A single methionine sat among the arginines and lysines of a mostly helical patch on the target, a bacterial Rho termination factor N-terminal domain-containing protein. Facing that patch was an 89-residue minibinder, whose variants were each built on the best design so far, called the baseline, and compared with it. All structures and outcomes here were computed rather than measured, with each effect judged by comparing predicted interfaces.

The target sequence: MSHTYEELKKMTVAQLREIAKETDHEAVKGYTQLNKDHLLKAVCAALNVDMHVHHEVIGVDKTKIKQRIRQLRKERDEAGEAKDREKMTAARKEIRKLKKTLRRATV

The starting binder: GNPFGLDFEAALGDWDSIDDALEELKNYNEDDFREFFEEFADVYPLFDLEVELDVLRAIAAEPESYSADEMAQAQRMANILEELIKEKQ

Co-folded model of the target and the binder:
Amino acid sequence: MSHTYEELKKMTVAQLREIAKETDHEAVKGYTQLNKDHLLKAVCAALNVDMHVHHEVIGVDKTKIKQRIRQLRKERDEAGEAKDREKMTAARKEIRKLKKTLRRATV
Amino acid sequence: GNPFGLDFEAALGDWDSIDDALEELKNYNEDDFREFFEEFADVYPLFDLEVELDVLRAIAAEPESYSADEMAQAQRMANILEELIKEKQ
Repeated sequence: MSHTYEELKKMTVAQLREIAKETDHEAVKGYTQLNKDHLLKAVCAALNVDMHVHHEVIGVDKTKIKQRIRQLRKERDEAGEAKDREKMTAARKEIRKLKKTLRRATV
Repeated sequence: GNPFGLDFEAALGDWDSIDDALEELKNYNEDDFREFFEEFADVYPLFDLEVELDVLRAIAAEPESYSADEMAQAQRMANILEELIKEKQ
């Protein structure tokens, strides 16, 4: 069973040590001597879990993106009623791009 | 066949459902794209088809925003949709 970074981060040292004990990997060698921060890094490395809370994950404010999508939906609908091809295209393209960002930011 | 195992009318019920369906189509072949766009063309007027064609062409032209696979997929979808638009006219 694979784990996400968020699941592993919530675990205790004892739980992480149990995973490390069961994992045959160089990255967790000597796991009993690691504090929680180092042990978490080692377990993520051994299980190929991306621990980067990186720009796309950290920098993604889901609430603001959802608010922008709601605004764009209004613009899309207004452009459709007005038969404004260019504005409707721009709105639909941006909505599609923002939904893609949301999909990547969620598990 | 129906590549979604779904009711196309439900998938074509609004623009958000259409966008979700198009994301799923990226894993399918050209015949599946055609089947979807034939249903899309039956439900929506020419204006809406032309907007979708514009969006697909824009995706195919943005390498900084999309992977090569996504761009190639958008181009294949655009080619099929363009053919259907010509048939509708």

In the starting model, the binder's W15, F47 and V51 gathered around that methionine, the target's M88. Most of the other contacts paired acids with bases. From binder helix 1, D16 reached the target's R73 and R76, D19 reached R92 and R96, and D20 reached K99. From binder helix 3, E50 and D54 paired with the target's R85, while E52 shared R92 and R96 with D19.

With S17P+D31E+E50G+S65L, the binder likely ranked far below the baseline. The binder's S17 and D31 had made no steady contact, but E50 had formed a salt bridge with the target's R85, and S65, in a loop, had hydrogen-bonded to K97 and K100. The variant could not be placed reliably on the target. Proline and glycine can both destabilize helices, and a leucine side chain cannot hydrogen-bond, so several explanations were plausible.

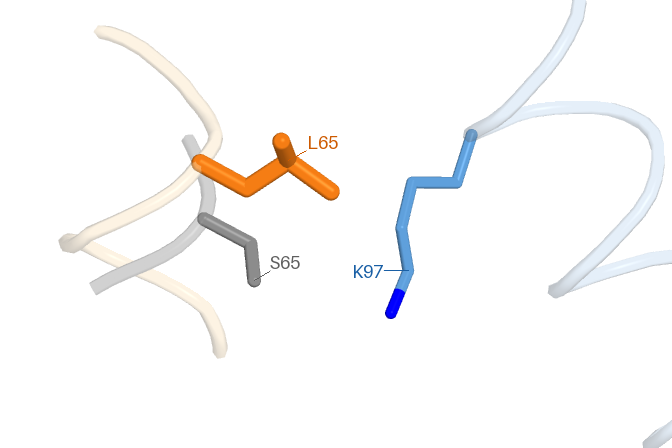
S65L beside the target's K97, with the old side chain in gray, the new one in orange and the target residue in blue. Each close-up shows one of several predicted models, with close polar atoms joined by dashes; the text goes by what most predictions agree on, which may be fewer bonds.

Once I18Y+E23Y was introduced, the predicted interaction strengthened. Both positions lay on binder helix 1. E23 had only grazed the target's R103, whereas Y23 packed against it. At position 18, isoleucine had brushed the target's R92, and tyrosine brushed both R92 and R96. Aromatic rings can lie against the flat end of an arginine, which may have helped, though this variant did not separate the two mutations. Both were carried into the new baseline.

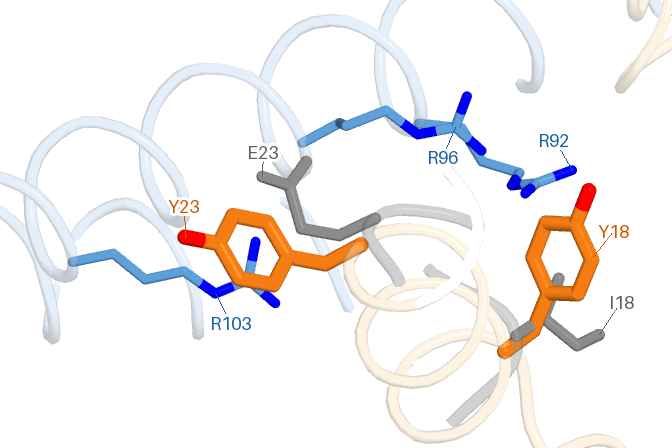
E23Y and I18Y with the target's R92, R96 and R103.

Modeling suggested that, upon E50D+V51M+I59L+E62G, the binder lost much of its affinity. On helix 3, V51 had nestled against the target's R85, M88 and T89, E50 had paired with R85, and I59 had skimmed R96. In the following loop, E62 had bridged the target's K93 and K97. No dependable complex emerged to show the new contacts. A long methionine may have crowded the space that valine filled, and glycine removed a charge, but neither could be singled out.

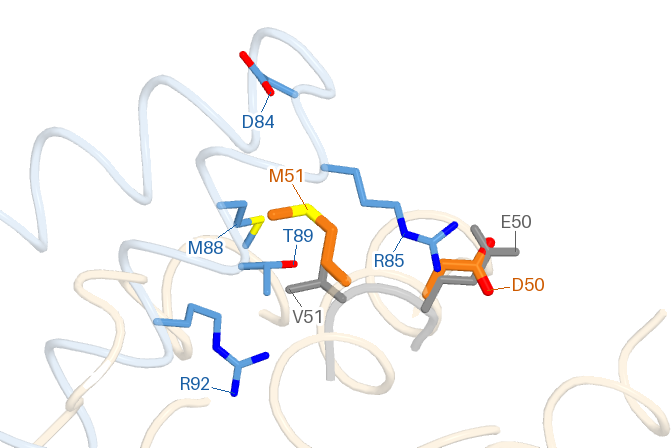
V51M and E50D, laid onto the baseline's pose, with the target's D84, R85, M88, T89 and R92.

After D20Q+E62D, predicted binding appeared unchanged, and the baseline stayed. On helix 1, D20 had formed salt bridges with the target's K99 and R103, while the neutral Q20 made a hydrogen bond to R103. The shorter D62 lost steady contact with the target's K93 and K97. Elsewhere, the binder's Y18 settled against R92, and its S65 lost a backbone hydrogen bond to K100. These salt bridges seemed dispensable, or else the new contacts made up for them.

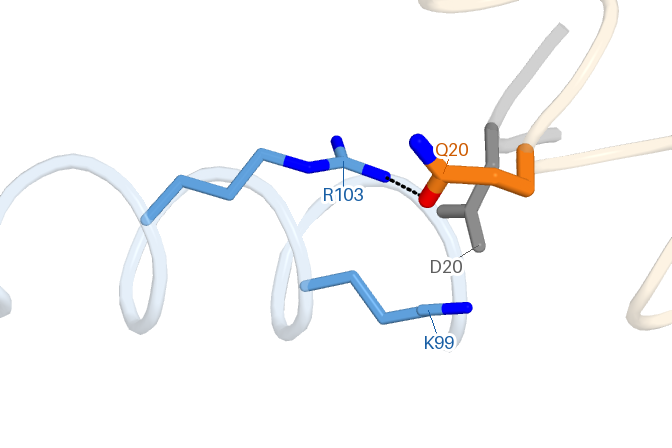
D20Q with the target's K99 and R103.

The model suggested that Y18E severely hindered recognition of the target. The tyrosine on helix 1 had made only light contact with the target's R92 and R96, and an acid near two arginines might have looked attractive, yet the variant had no trustworthy bound arrangement. The old contacts did not explain so large a drop. Perhaps the ring supported the binder's own packing, or another negative charge sat badly near its D19 and E52.

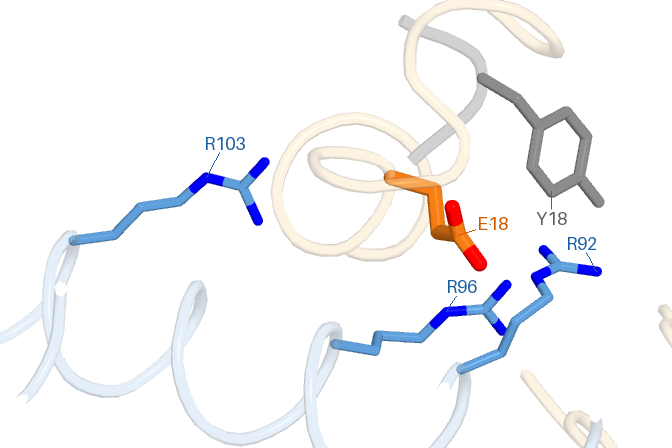
Y18E, laid onto the baseline's pose, with the target's R92, R96 and R103.

In terms of predicted binding, E52Y was a large step backward from the baseline. From helix 3, E52 had formed salt bridges with both R92 and R96 of the target, and with tyrosine there the model could not settle on a complex. A carboxylate can engage neighboring arginines together. A bulky, neutral ring presumably could not replace that attraction, and may also have been hard to fit.

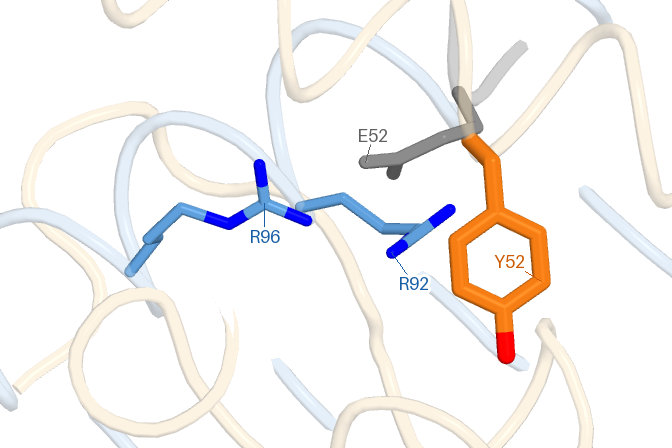
E52Y, laid onto the baseline's pose, with the target's R92 and R96.

With Y66F+E70A, the binder likely fell well below the baseline. Both original residues had engaged the target's K100, Y66 by packing from a loop and E70 through a salt bridge from helix 4. The mutations removed a hydroxyl and a negative charge, and the binder's position became uncertain. Losing the lysine's acidic partner was a reasonable explanation, although the hydroxyl could have mattered too.

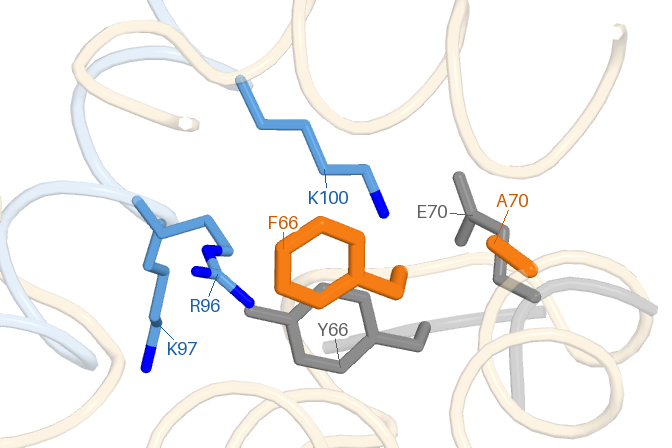
Y66F and E70A, laid onto the baseline's pose, with the target's R96, K97 and K100.

Once W15Q+D16E+D20W+L22Q was introduced, the modeled interaction weakened sharply. This rewrote much of helix 1. W15 had rested against the target's R76, M88 and R92, D16 had paired with R73 and R76, D20 had paired with K99 and R103, and L22 had grazed R96. The new contacts could not be read with confidence. Trading the broad tryptophan ring for glutamine probably cost packing around M88, but any of the other mutations may have contributed.

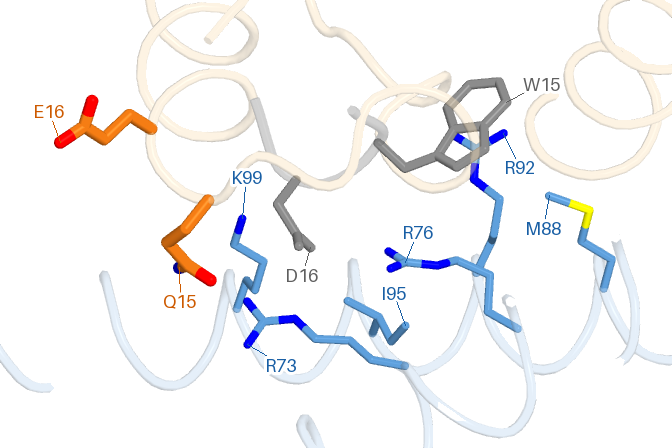
W15Q and D16E, laid onto the baseline's pose, with the target's R73, R76, M88, R92, I95 and K99.

Modeling suggested that, upon I59E, the binder gained affinity. The isoleucine on helix 3 had hardly reached the target's R96, whereas glutamate formed a salt bridge with it. The binder's D19 and V55 also came to pack against that arginine. Supplying a matching charge seemed to draw this part of the interface together, and because the mutation came alone, the gain could be assigned to it. E59 joined Y18 and Y23 in the baseline.

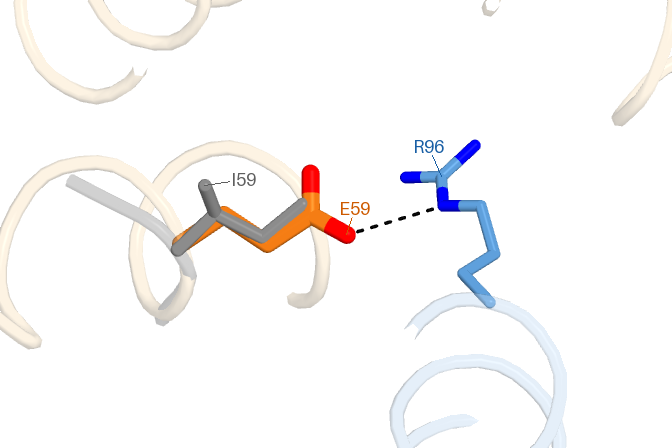
I59E with the target's R96.

After E52T, predicted binding appeared reduced. Threonine on helix 3 offered a hydrogen bond to the target's R92 in place of glutamate's salt bridges with R92 and R96. The binder's V55 also lost its packing on R96, while L22 gained some. A small polar residue preserved a recognizable complex where tyrosine had not, but both results pointed to a need for glutamate's charge, its reach, or both.

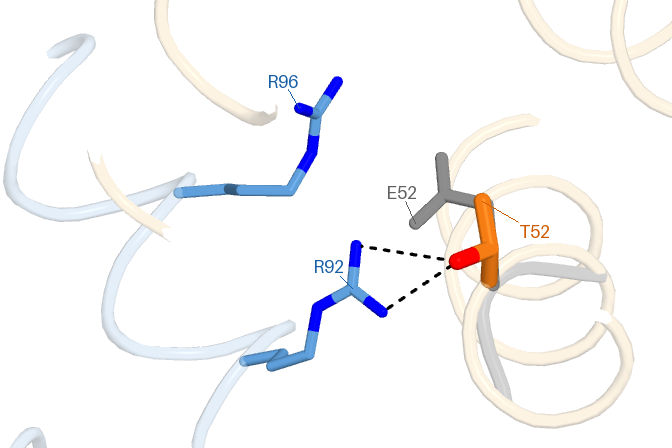
E52T with the target's R92 and R96.

The model suggested that E62D did not appreciably affect recognition of the target. The shorter loop residue kept the salt bridge with the target's K97 and gave up the one with K93, which also lost its packing with the binder's A58. As in the earlier variant containing D62, the link to K93 seemed to count for little. The mutation was not carried forward from this variant.

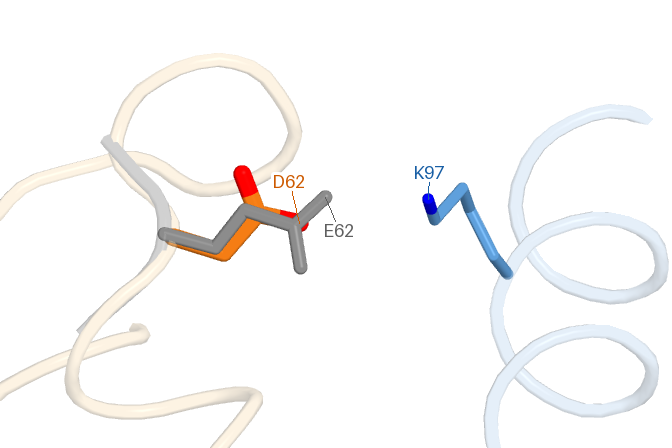
E62D with the target's K97, the baseline laid onto the variant's pose.

In terms of predicted binding, Y23E+E50G+E52N+E59H was a major step backward. Y23 had packed on the target's R103, E50 had paired with R85, E52 with R92 and R96, and E59 with R96. No reliable pose remained to inspect. Removing two acids from around R96 was a likely cause, given the single mutations at positions 52 and 59, though this combination could not establish it.

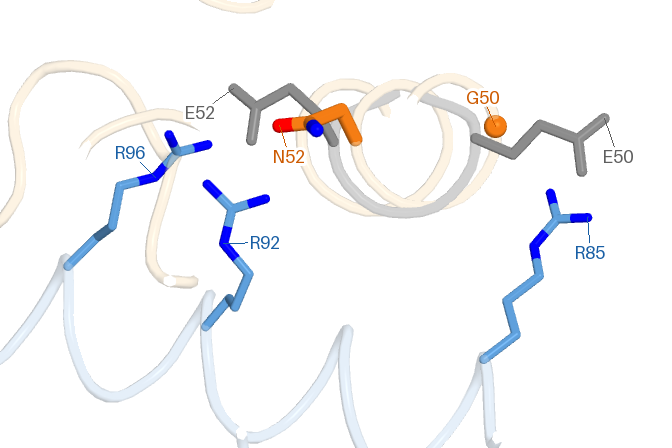
E52N and E50G, laid onto the baseline's pose, with the target's R85, R92 and R96.

With Y23E alone, the binder likely ranked alongside the baseline, which kept its tyrosine. The restored glutamate on helix 1 packed on the target's R103 and formed a salt bridge with it, while the binder's D20 lost its own bridge to that arginine. Either a ring or an acid apparently served here. This hinted that the earlier gain from I18Y+E23Y owed more to position 18, although the baseline had since acquired E59.

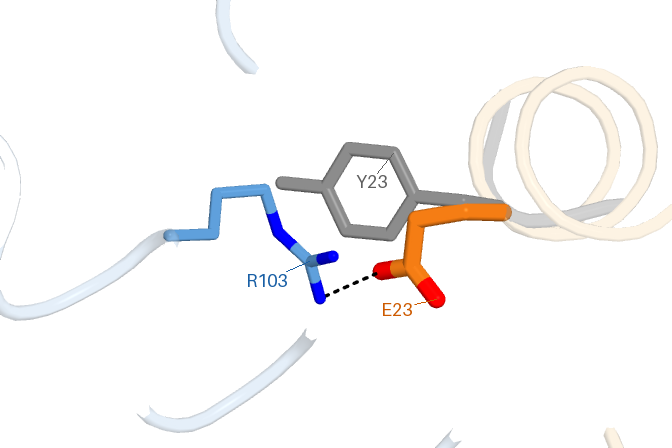
Y23E with the target's R103, the baseline laid onto the variant's pose.

Once D19M was introduced, the computed interaction weakened greatly. Methionine on helix 1 still packed against the target's R96 but could not reproduce aspartate's salt bridges with R92 and R96. The effects spread along the helix: W15 lost its packing on the target's R76 and M88, Y23 moved from R103 to R96, and D20 gained packing on K99. The aspartate may therefore have held helix 1 in the position that seated the tryptophan.

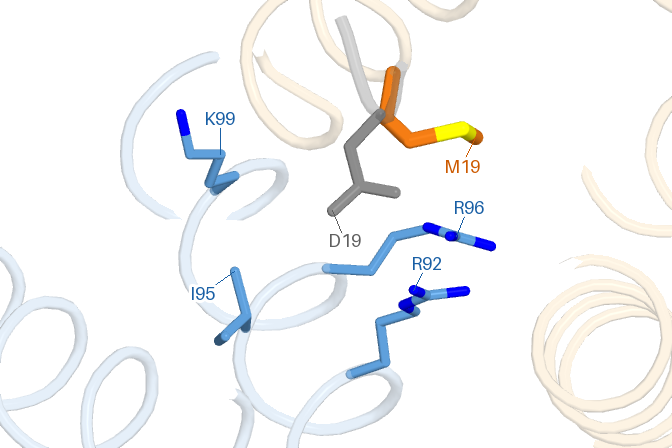
D19M with the target's R92, I95, R96 and K99.

Modeling suggested that, upon Y18I+L22V, the binder lost a great deal of affinity. In this baseline Y18 packed on the target's R92, which isoleucine only brushed. V22 packed on R96 more closely than leucine had, and other contacts appeared, including a salt bridge from the binder's E24 to R103. However, W15 lost its packing on the target's R76, M88 and R92. This fitted a role for Y18 in positioning helix 1, although L22V could have shared responsibility.

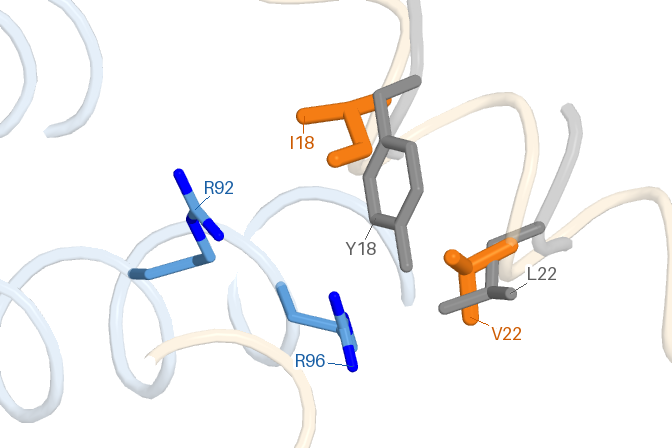
Y18I and L22V with the target's R92 and R96.

After D19I, predicted binding appeared much reduced. Like methionine, isoleucine kept the packing on the target's R96 and forfeited the salt bridges with R92 and R96. The binder's W15 again came away from R76 and M88, and D16 stopped packing on R73, while V51 gained contact with R92. Two differently shaped hydrophobic residues had now done similar damage, suggesting that position 19 depended on its carboxylate.

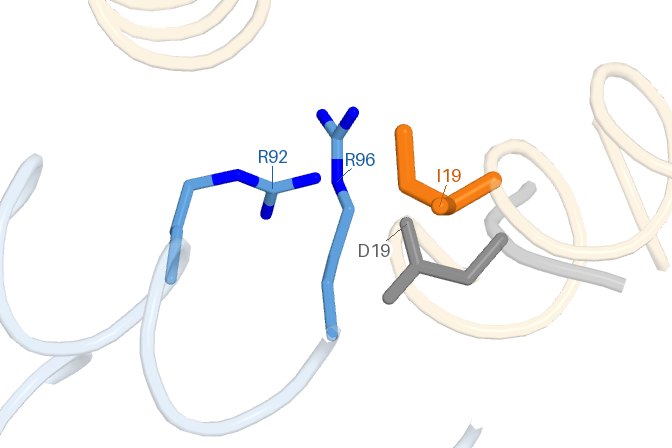
D19I with the target's R92 and R96, the baseline laid onto the variant's pose.

The model suggested that Y23E+D42R+E50G+E62D enhanced recognition of the target, and all four mutations were kept. E23 added a salt bridge to the packing on the target's R103. On helix 3, G50 made a backbone hydrogen bond to R85 in place of glutamate's packing and salt bridge, and in the loop D62 held K97 but released K93. Position 42, on helix 2, made no steady contact before or after. The binder also lost the salt bridge from D20 to R103, a hydrogen bond from D54 to T89, and the packing of A58 on K93. These contacts did not explain the gain. Y23E and E62D had each been neutral alone, which left D42R, E50G or the combination as possible causes.

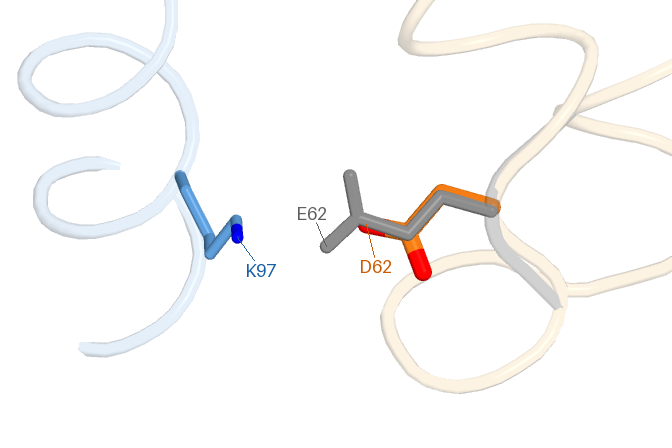
E62D with the target's K97, the previous baseline laid onto the variant's pose.

That variant was the best overall, with predicted binding far better than that of the start. Because position 23 had returned to glutamate, its net mutations were I18Y+D42R+E50G+I59E+E62D.

The final binder: GNPFGLDFEAALGDWDSYDDALEELKNYNEDDFREFFEEFARVYPLFDLGVELDVLRAEAADPESYSADEMAQAQRMANILEELIKEKQ

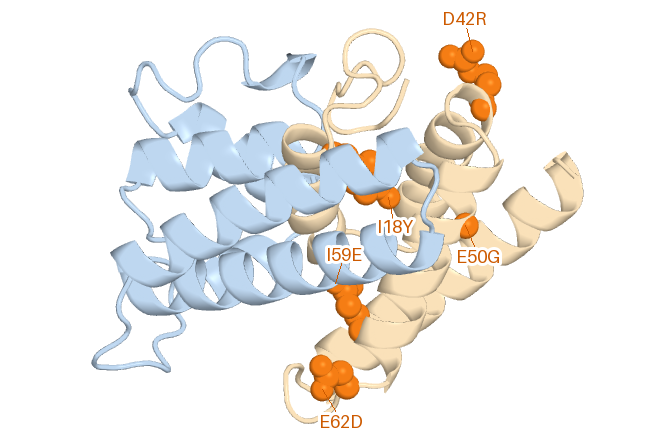
The whole final complex, with the target in pale blue, the binder in pale orange and the side chains that differ from the start as orange spheres.

Above all, the predictions favored a binder that surrounded the target's R92 and R96 with acids: aspartate at position 19 and glutamate at 52 and 59, each supported by single mutations. They also favored tyrosine at binder position 18 and a well-seated W15, which joined F47 and V51 around the target's M88. The binder's D16 near R73 and R76, and its S65, Y66 and E70 near K100, looked worth preserving. Those residues, like W15 and V51, were changed only in combinations, however, and F47 was never varied.

There was more freedom at binder position 23, which accepted tyrosine or glutamate, and at 62, which accepted either acid. Glutamine at 20 and glycine at 50 were each tolerated in one combination. The predictions argued against hydrophobic residues at 19, neutral replacements at 52, glutamate at 18, and changes that pulled W15 away from M88. Even on so positive a surface, the modeled value of a negative charge depended on where it sat.